# Recognition of the putative HNH nuclease YajD by a nanobody

The target was the putative HNH nuclease YajD from Bacillota.

Target sequence: MTTEEIRLLIANGRIDKFYNRGAWRRKSKQILKRDNNECQIHKRRGKYARARNVHHIKELKDFPEFAYDDENLEAVCIQCHNKLHPEKLERLMKKEKKFINEERW

Starting nanobody, numbered sequentially along its chain: QVQLVESGGGLVQAGGSLRLSCAASGFTSSIRFTYWYRQAPGKEREWVAAITGSGRSTRYADSVKGRFTISRDNAKNTVYLQMNSLKPEDTAVYYCNVFVVPQYYDSKDYWGQGTQVTVSA

This is the structural model for those sequences.
């Protein structure tokens, strides 16, 4: 997906389409392998947690130019992912208490 | 003490060249991205160029592609902006910005105080 296509998704409020693409899933798999399935935030603190997600260090909406750059991506565990994106978790908990079945990107 | 010091600005005739430097000191965490921005009088600040911490990836605004080159010297912890074929519309205060990912969850941006570039016709 090109930078211009990503900008169009951002403008239309459809960043979800970027994360659902096979190219992103393949890149995420590469990054998980690079990081040995280890949460990089925990690793910087001298701790271990299993990574389940990959996140953009600089957010996609702010810097689509680095969407696939390996230096803008790192593996994270679910807990760190939720702490980095509290607004998404907060919205979901506000709307729905029955299930927390959210995307882990 | 965290510091970013831009240097290398000045007055130059159109068609000339300048090299800006952004020297970083006092950082305890790795710098992940360094950016150049510029702001002309009466205008909003605009992004100019970016480089990753390793120097492997660079990006440029369309207005400067082919004329400006961003690079880094990791031994000196310094990022450069080589500006060639300068035009009067490149006249601005140029700011260095670094993005750091600390040990914890909070990422931070740091800004320099800027260096003036003036391009005369």
């Amino acid at each position: 997906m090109t930078t211009e296509e990503i900008r169009l998704l951002i403008a239309n409020g459809r960043i979800d389409k970027f994360y659902n693409r096979g190219a992103w899933r393949r890149k995420s798999k590469q990054i998980l392998k690079r990081d040995n399935n280890e949460c990089q935030i925990h690793k910087r603190r001298g701790k271990y947690a299993r990574a389940r997600n990959v996140h953009h260090i600089k957010e996609l909406k702010d810097f689509p130019e680095f969407a696939y750059d390996d230096e803008n991506l790192e593996a994270v565990c679910i807990q760190c992912h939720n702490k980095l994106h509290p607004e998404k978790l907060e919205r979901l908990m506000k709307k729905e208490k029955k299930f927390i079945n959210e995307e882990r990107w | 003490q965290v510091q970013l010091v831009e240097s290398g600005g000045g007055l130059v005739q159109a068609g000339g060249s300048l090299r800006l430097s952004c020297a970083a000191s006092g950082f305890t965490s790795s710098i992940r991205f360094t950016y150049w921005y510029r702001q002309a009088p009466g205008k909003e600040r605009e992004w100019v160029a970016a480089i990753t911490g390793s120097g492997r990836s660079t990006r440029y605004a369309d207005s400067v592609k082919g004329r400006f080159t961003i690079s880094r010297d990791n031994a000196k912890n310094t990022v450069y902006l080589q500006m060639n074929s300068l035009k009067p519309e490149d006249t601005a205060v140029y700011y260095c910005n670094v993005f750091v990912v600390p040990q914890y969850y909070d990422s931070k941006d740091y800004w320099g105080q800027g260096t003036q570039v003036t391009v005369s016709a």

Nothing was measured at the bench: all structures and effects on binding were computed predictions.

## CDR1 and CDR2 around target K58 and F66

In round 1, the binder mutations F33Q, T52V, R59I and P102Y made predicted binding far inferior to that of the starting design, which remained the current lead. Binder F33, T52 and R59 had all rested against target F66, while T52 also hydrogen-bonded to target E71, and R59 to the backbone of target E65. The variant could not be placed reliably, so damage to this cluster was only an inference.

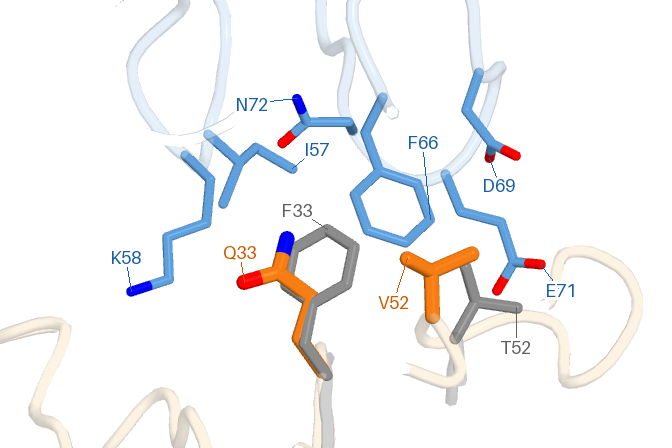
Binder F33Q and T52V laid onto the earlier pose near target K58, F66 and E71, with old side chains gray, new ones orange and target residues blue. Only one of the repeated predictions is pictured each time, with dashes for its possible hydrogen bonds; the discussion ignores those that don't recur across predictions.

With Y35T, R59K, F99Q and Q103R in round 2, binding was predicted to be better, and the variant became the current lead. The rings at binder positions 35 (CDR1) and 99 (CDR3) had leaned on target K58. Their polar replacements hydrogen-bonded to it, and Q99 also bonded to the backbone of target I57. Binder K59 kept the arginine's contacts, while R103 only grazed the target. A salt bridge formed between binder D62 and target R7, and one between binder D109 and target K58 was lost. The new hydrogen bonds may have helped, but no mutation was tested alone.

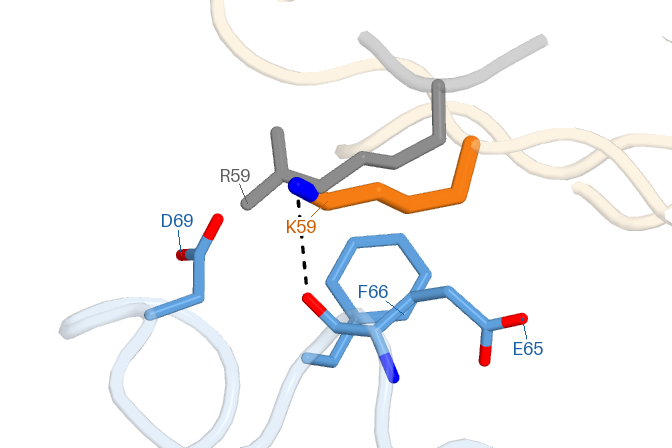
Binder R59K beside target E65, F66 and D69.

For F33N, T35W, S54N and V101D in round 3, the model returned impaired binding. The nanobody adopted a different pose. Binder N33 touched target F66 and hydrogen-bonded to D69, but lacked the phenyl ring's contacts with target I57, K58 and N72. Binder W35 offered packing in place of a hydrogen bond to target K58, while positions 54 and 101 let go of target E71 and R44, respectively.

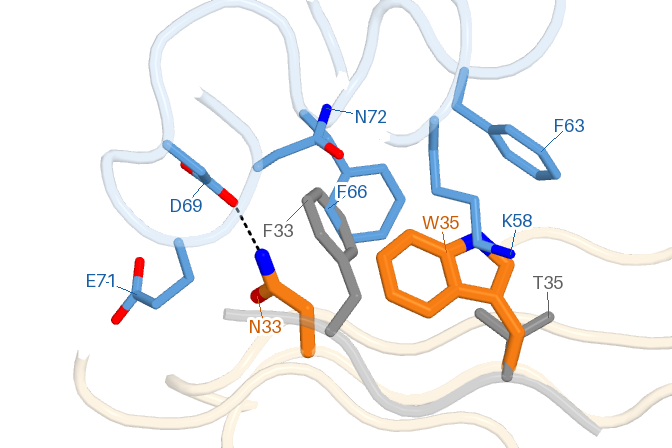
Binder F33N and T35W near target K58, F63, F66 and D69, with the old binder laid onto the new pose.

The round 4 variant, carrying F33V, A50V, K59L and V101Q, fell far short of the current lead in predicted binding. No dependable pose emerged. Binder F33, A50 and K59 had shared target F66, so shrinking one side chain while enlarging another may have spoiled the fit. Leucine also could not supply the lysine's hydrogen bond to the backbone of target E65.

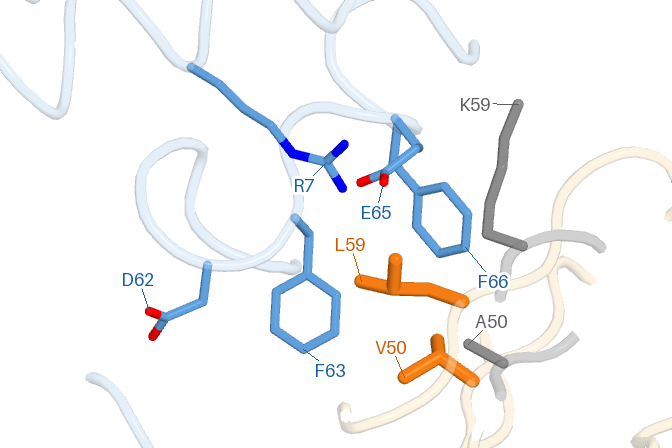
Binder K59L and A50V near target F63, E65 and F66.

## The central patch and its charged flanks

In round 5, R32Y, S57R, P102Y and Y105V left modelled binding far inferior to the current lead's. Binder R32 had formed a salt bridge with target E74, and S57 a hydrogen bond with target D69. In CDR3, P102 had met target R44, and Y105 target K83. Without a credible structure for the variant, the decline could not be traced to any one site.

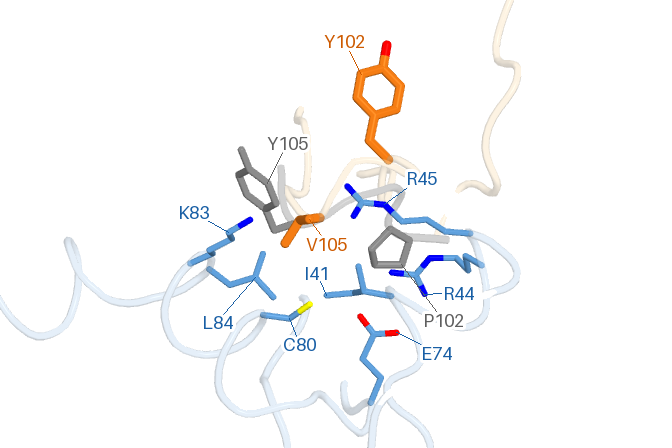
Binder Y105V and P102Y near target R44, R45 and K83.

With F33D and T52H in round 6, binding was expected to be much poorer. The model found no convincing placement. Aspartate put a charge where a ring had covered target I57, K58 and F66, close to acidic target residues, and the bulkier histidine may have disrupted the threonine's hydrogen bond to target E71.

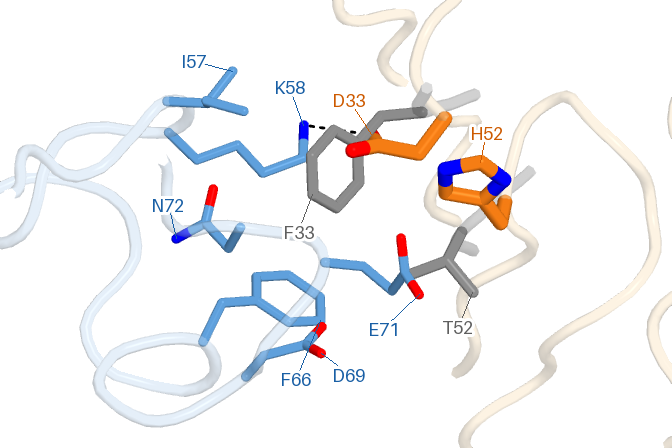
Binder F33D and T52H near target I57, K58, F66 and E71.

The prediction for F33D and Y105R in round 7 was severely impaired binding, again with no trustworthy pose. Arginine brought a positive charge to a position that had lain against target K83. Although that could have contributed, the recurrence of F33D suggested the missing CDR1 ring as a shared cause.

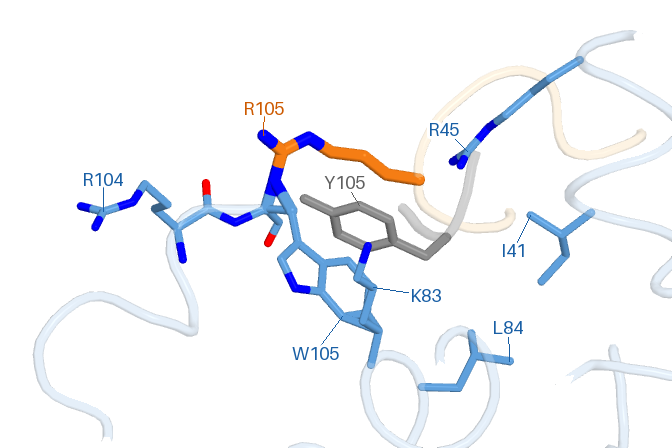
Binder Y105R near target I41, R45, K83 and L84.

In round 8, the variant with F33W, T35S, R56V and Y104W greatly underperformed the current lead in computed binding. Binder W33 still met target K58 and F66, but no longer I57 or N72. Binder S35 and Q99 both lacked the earlier hydrogen bonds to target K58, whereas contacts at positions 56 and 104 hardly changed. Disruption around the target lysine was thus a plausible explanation.

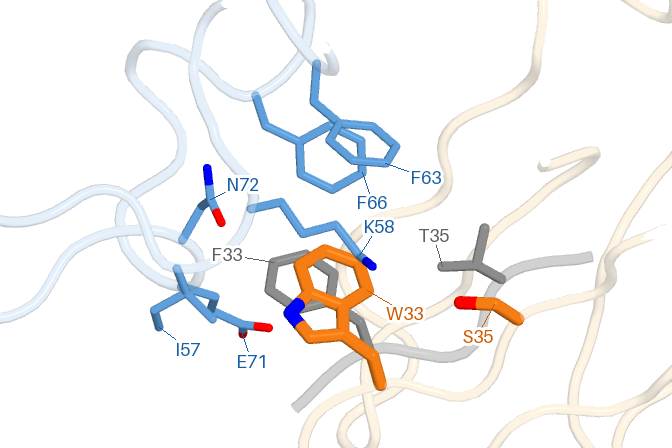
Binder F33W and T35S near target I57, K58, F63 and F66.

## CDR3 at target I57, K58 and R45

In round 9, Q99Y alone made predicted binding superior and was carried into the current lead. Tyrosine kept the hydrogen bond to the backbone of target I57 and, in place of a hydrogen bond to K58, packed against both residues. It apparently combined the original phenylalanine's ring with the glutamine's polar reach. Binder F33 and A50 also gained contact with target F63, although the salt bridge to target E74 and the backbone hydrogen bond to target E65 were among the losses.

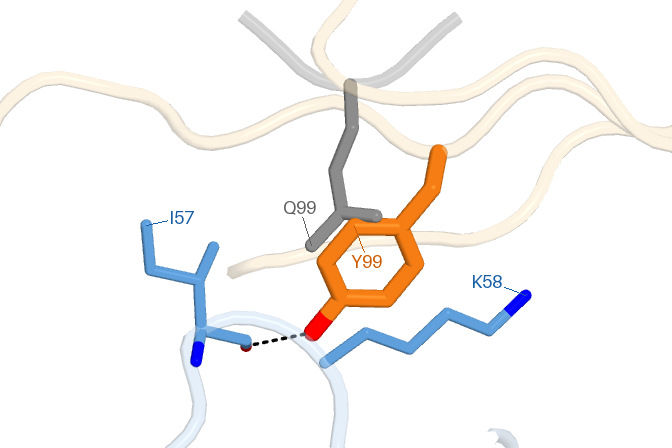
Binder Q99Y beside target I57 and K58.

With Y104E in round 10, predicted binding was comparable, and the mutation was not kept. The tyrosine had rested on target R45, which glutamate scarcely reached despite its complementary charge. That ring contact therefore seemed dispensable.

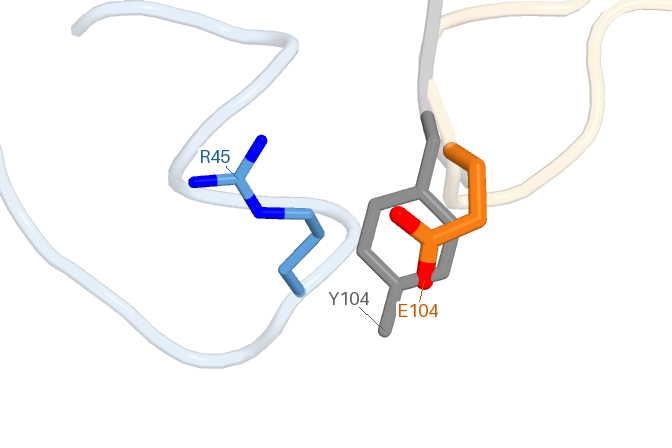
Binder Y104E beside target R45.

For F33S, Y99P, R103K and D109N in round 11, the model reported greatly impaired binding and no reliable pose. In the current lead, binder F33 and Y99 both pressed on target K58, and D109 again formed a salt bridge with it. Removing both rings and the countercharge probably dismantled the site that held this lysine.

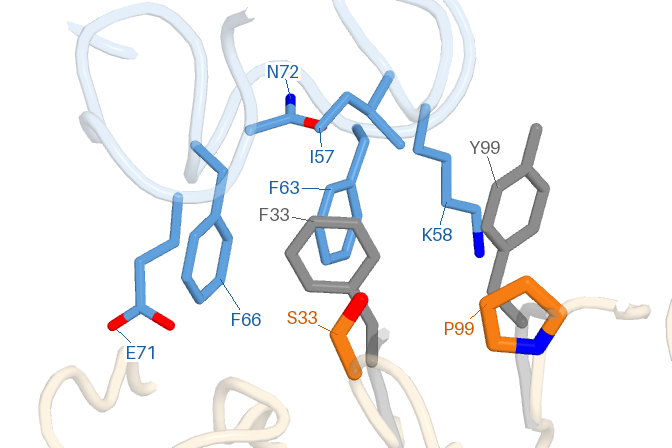
Binder F33S and Y99P laid onto the earlier pose near target I57, K58 and F63.

## From target E71 to the helix bearing R44 and R45

In round 12, R56H in CDR2 made the binder inferior to the current lead in predicted binding. Both arginine and histidine merely brushed target E71, so the contacts did not explain the result. Loss of a longer-range attraction to this acidic region was one possibility.

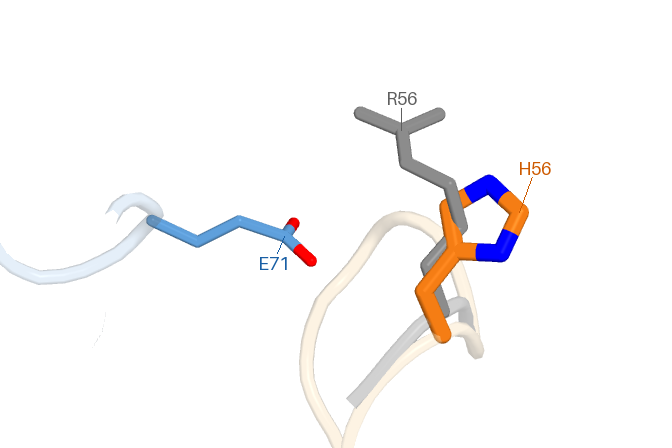
Binder R56H beside target E71.

With R56K and R103W in round 13, binding was expected to be comparable, and the current lead stood. Binder K56 preserved the positive charge near target E71, consistent with that electrostatic reading. Binder W103 settled against target R45, which the arginine had only skimmed, but the pair brought no net gain.

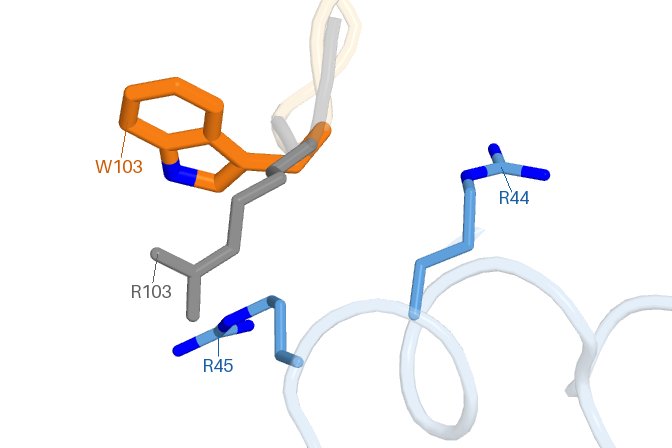
Binder R103W beside target R44 and R45.

The computed result for F33W, S54T, Y99L and P102R in round 14 was sharply impaired binding, with the pose unresolved. Leucine lacked the hydroxyl with which binder Y99 could reach the backbone of target I57. Tryptophan may also have crowded the site at target K58, and binder R102 may have repelled target R44.

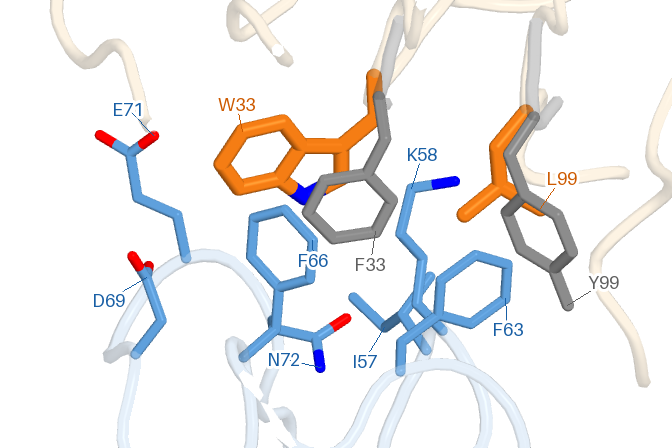
Binder F33W and Y99L near target I57, K58, F63 and F66.

In round 15, the Y104F and Y105E variant outperformed the current lead in predicted binding and replaced it. Binder F104 stayed against target R45. Binder E105 gave up the tyrosine's packing on target I41, C80, K83 and L84, making only glancing contact with R45. Meanwhile, binder R103 gained a hydrogen bond to the backbone of target R44, and another from its own backbone to target R45. The loop may have seated better against this basic helix, though neither mutation could be credited alone.

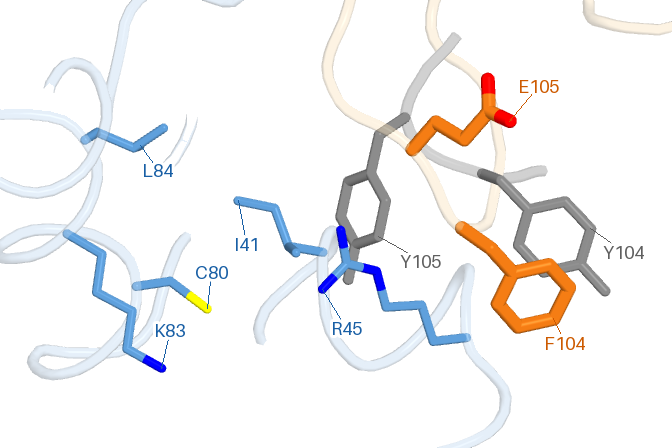
Binder Y105E and Y104F near target I41, R45, C80, K83 and L84.

## Around target K58, F63 and F66

In round 16, R32Y, K59W, V101Y and P102E made modelled binding far inferior to the current lead's. Binder Y32 replaced a like-charge approach to target R44 with a hydrogen bond, W59 kept the lysine's partners, and Y101 lay against target I41 and R44, while E102 made no lasting contact. These local changes did little to explain the decline. Binder F33 and A50 both lost target F63, however, suggesting a disturbed central fit.

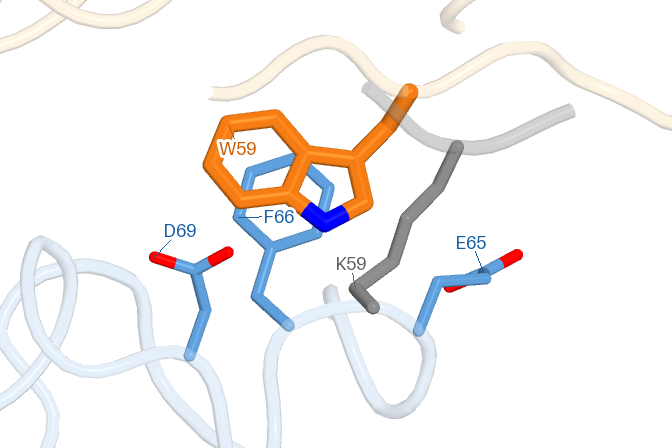
Binder K59W beside target E65, F66 and D69.

With N97A in round 17, binding was predicted to be comparable, and the current lead was retained. Alanine removed a CDR3 hydrogen bond to target K58, perhaps at little cost because the lysine had other partners.

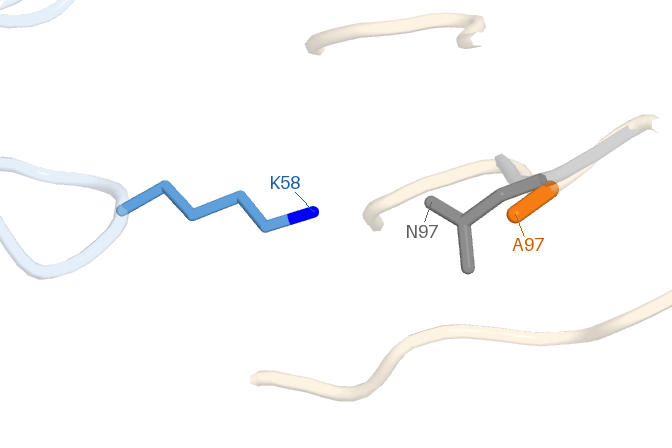
Binder N97A beside target K58.

For F33I, T52L, S54V and E105Q in round 18, the model gave heavily impaired binding. Binder I33 held target I57 and K58 but lost F63, E71 and N72. The aliphatic side chains at binder positions 52 and 54 could not hydrogen-bond to target E71, and Q105 had no stable partner. Binder Y99 also lost its backbone bond to target I57 and its packing on K58, so the disturbance spread beyond the mutated sites.

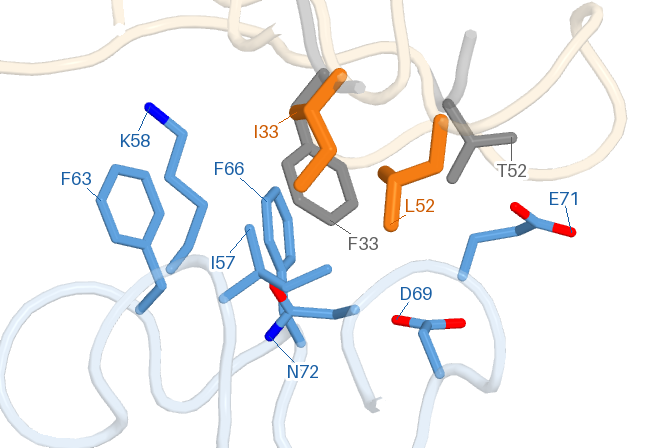
Binder F33I and T52L near target I57, K58, F66 and E71.

## The interface as a whole

The best design came from round 15 and was predicted to bind far better than the start, with a confidently modelled interface. Its net mutations were Y35T, R59K, F99Y, Q103R, Y104F and Y105E.

Final sequence: QVQLVESGGGLVQAGGSLRLSCAASGFTSSIRFTTWYRQAPGKEREWVAAITGSGRSTKYADSVKGRFTISRDNAKNTVYLQMNSLKPEDTAVYYCNVYVVPRFEDSKDYWGQGTQVTVSA

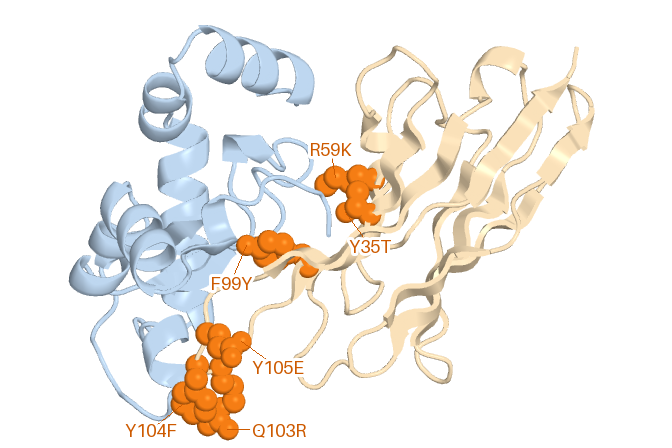
The final complex, with the target pale blue, the binder pale orange and side chains that differ from the start as orange spheres.

The predictions favored a binder that surrounded target I57, K58 and F63 with phenylalanine at position 33 and tyrosine at 99, supported by the charge of D109. Tyrosine, offering both a ring and a hydrogen bond, was the only improvement isolated by a single mutation. Every variant lacking F33 fared worse, although each carried other mutations too.

In CDR2, the favored designs kept a small A50 against target F63 and F66, hydroxyl side chains at 52, 54 and 57 for target E71 and D69, and positive residues at 56 and 59. CDR3 was more tolerant at 97, 103 and 104, and did best with R103, F104 and E105 near target R44 and R45.

The predictions argued against combinations that replaced binder F33, stripped the hydrogen bonds to target E71, or added bulky rings around the edge at the expense of central packing on target F63.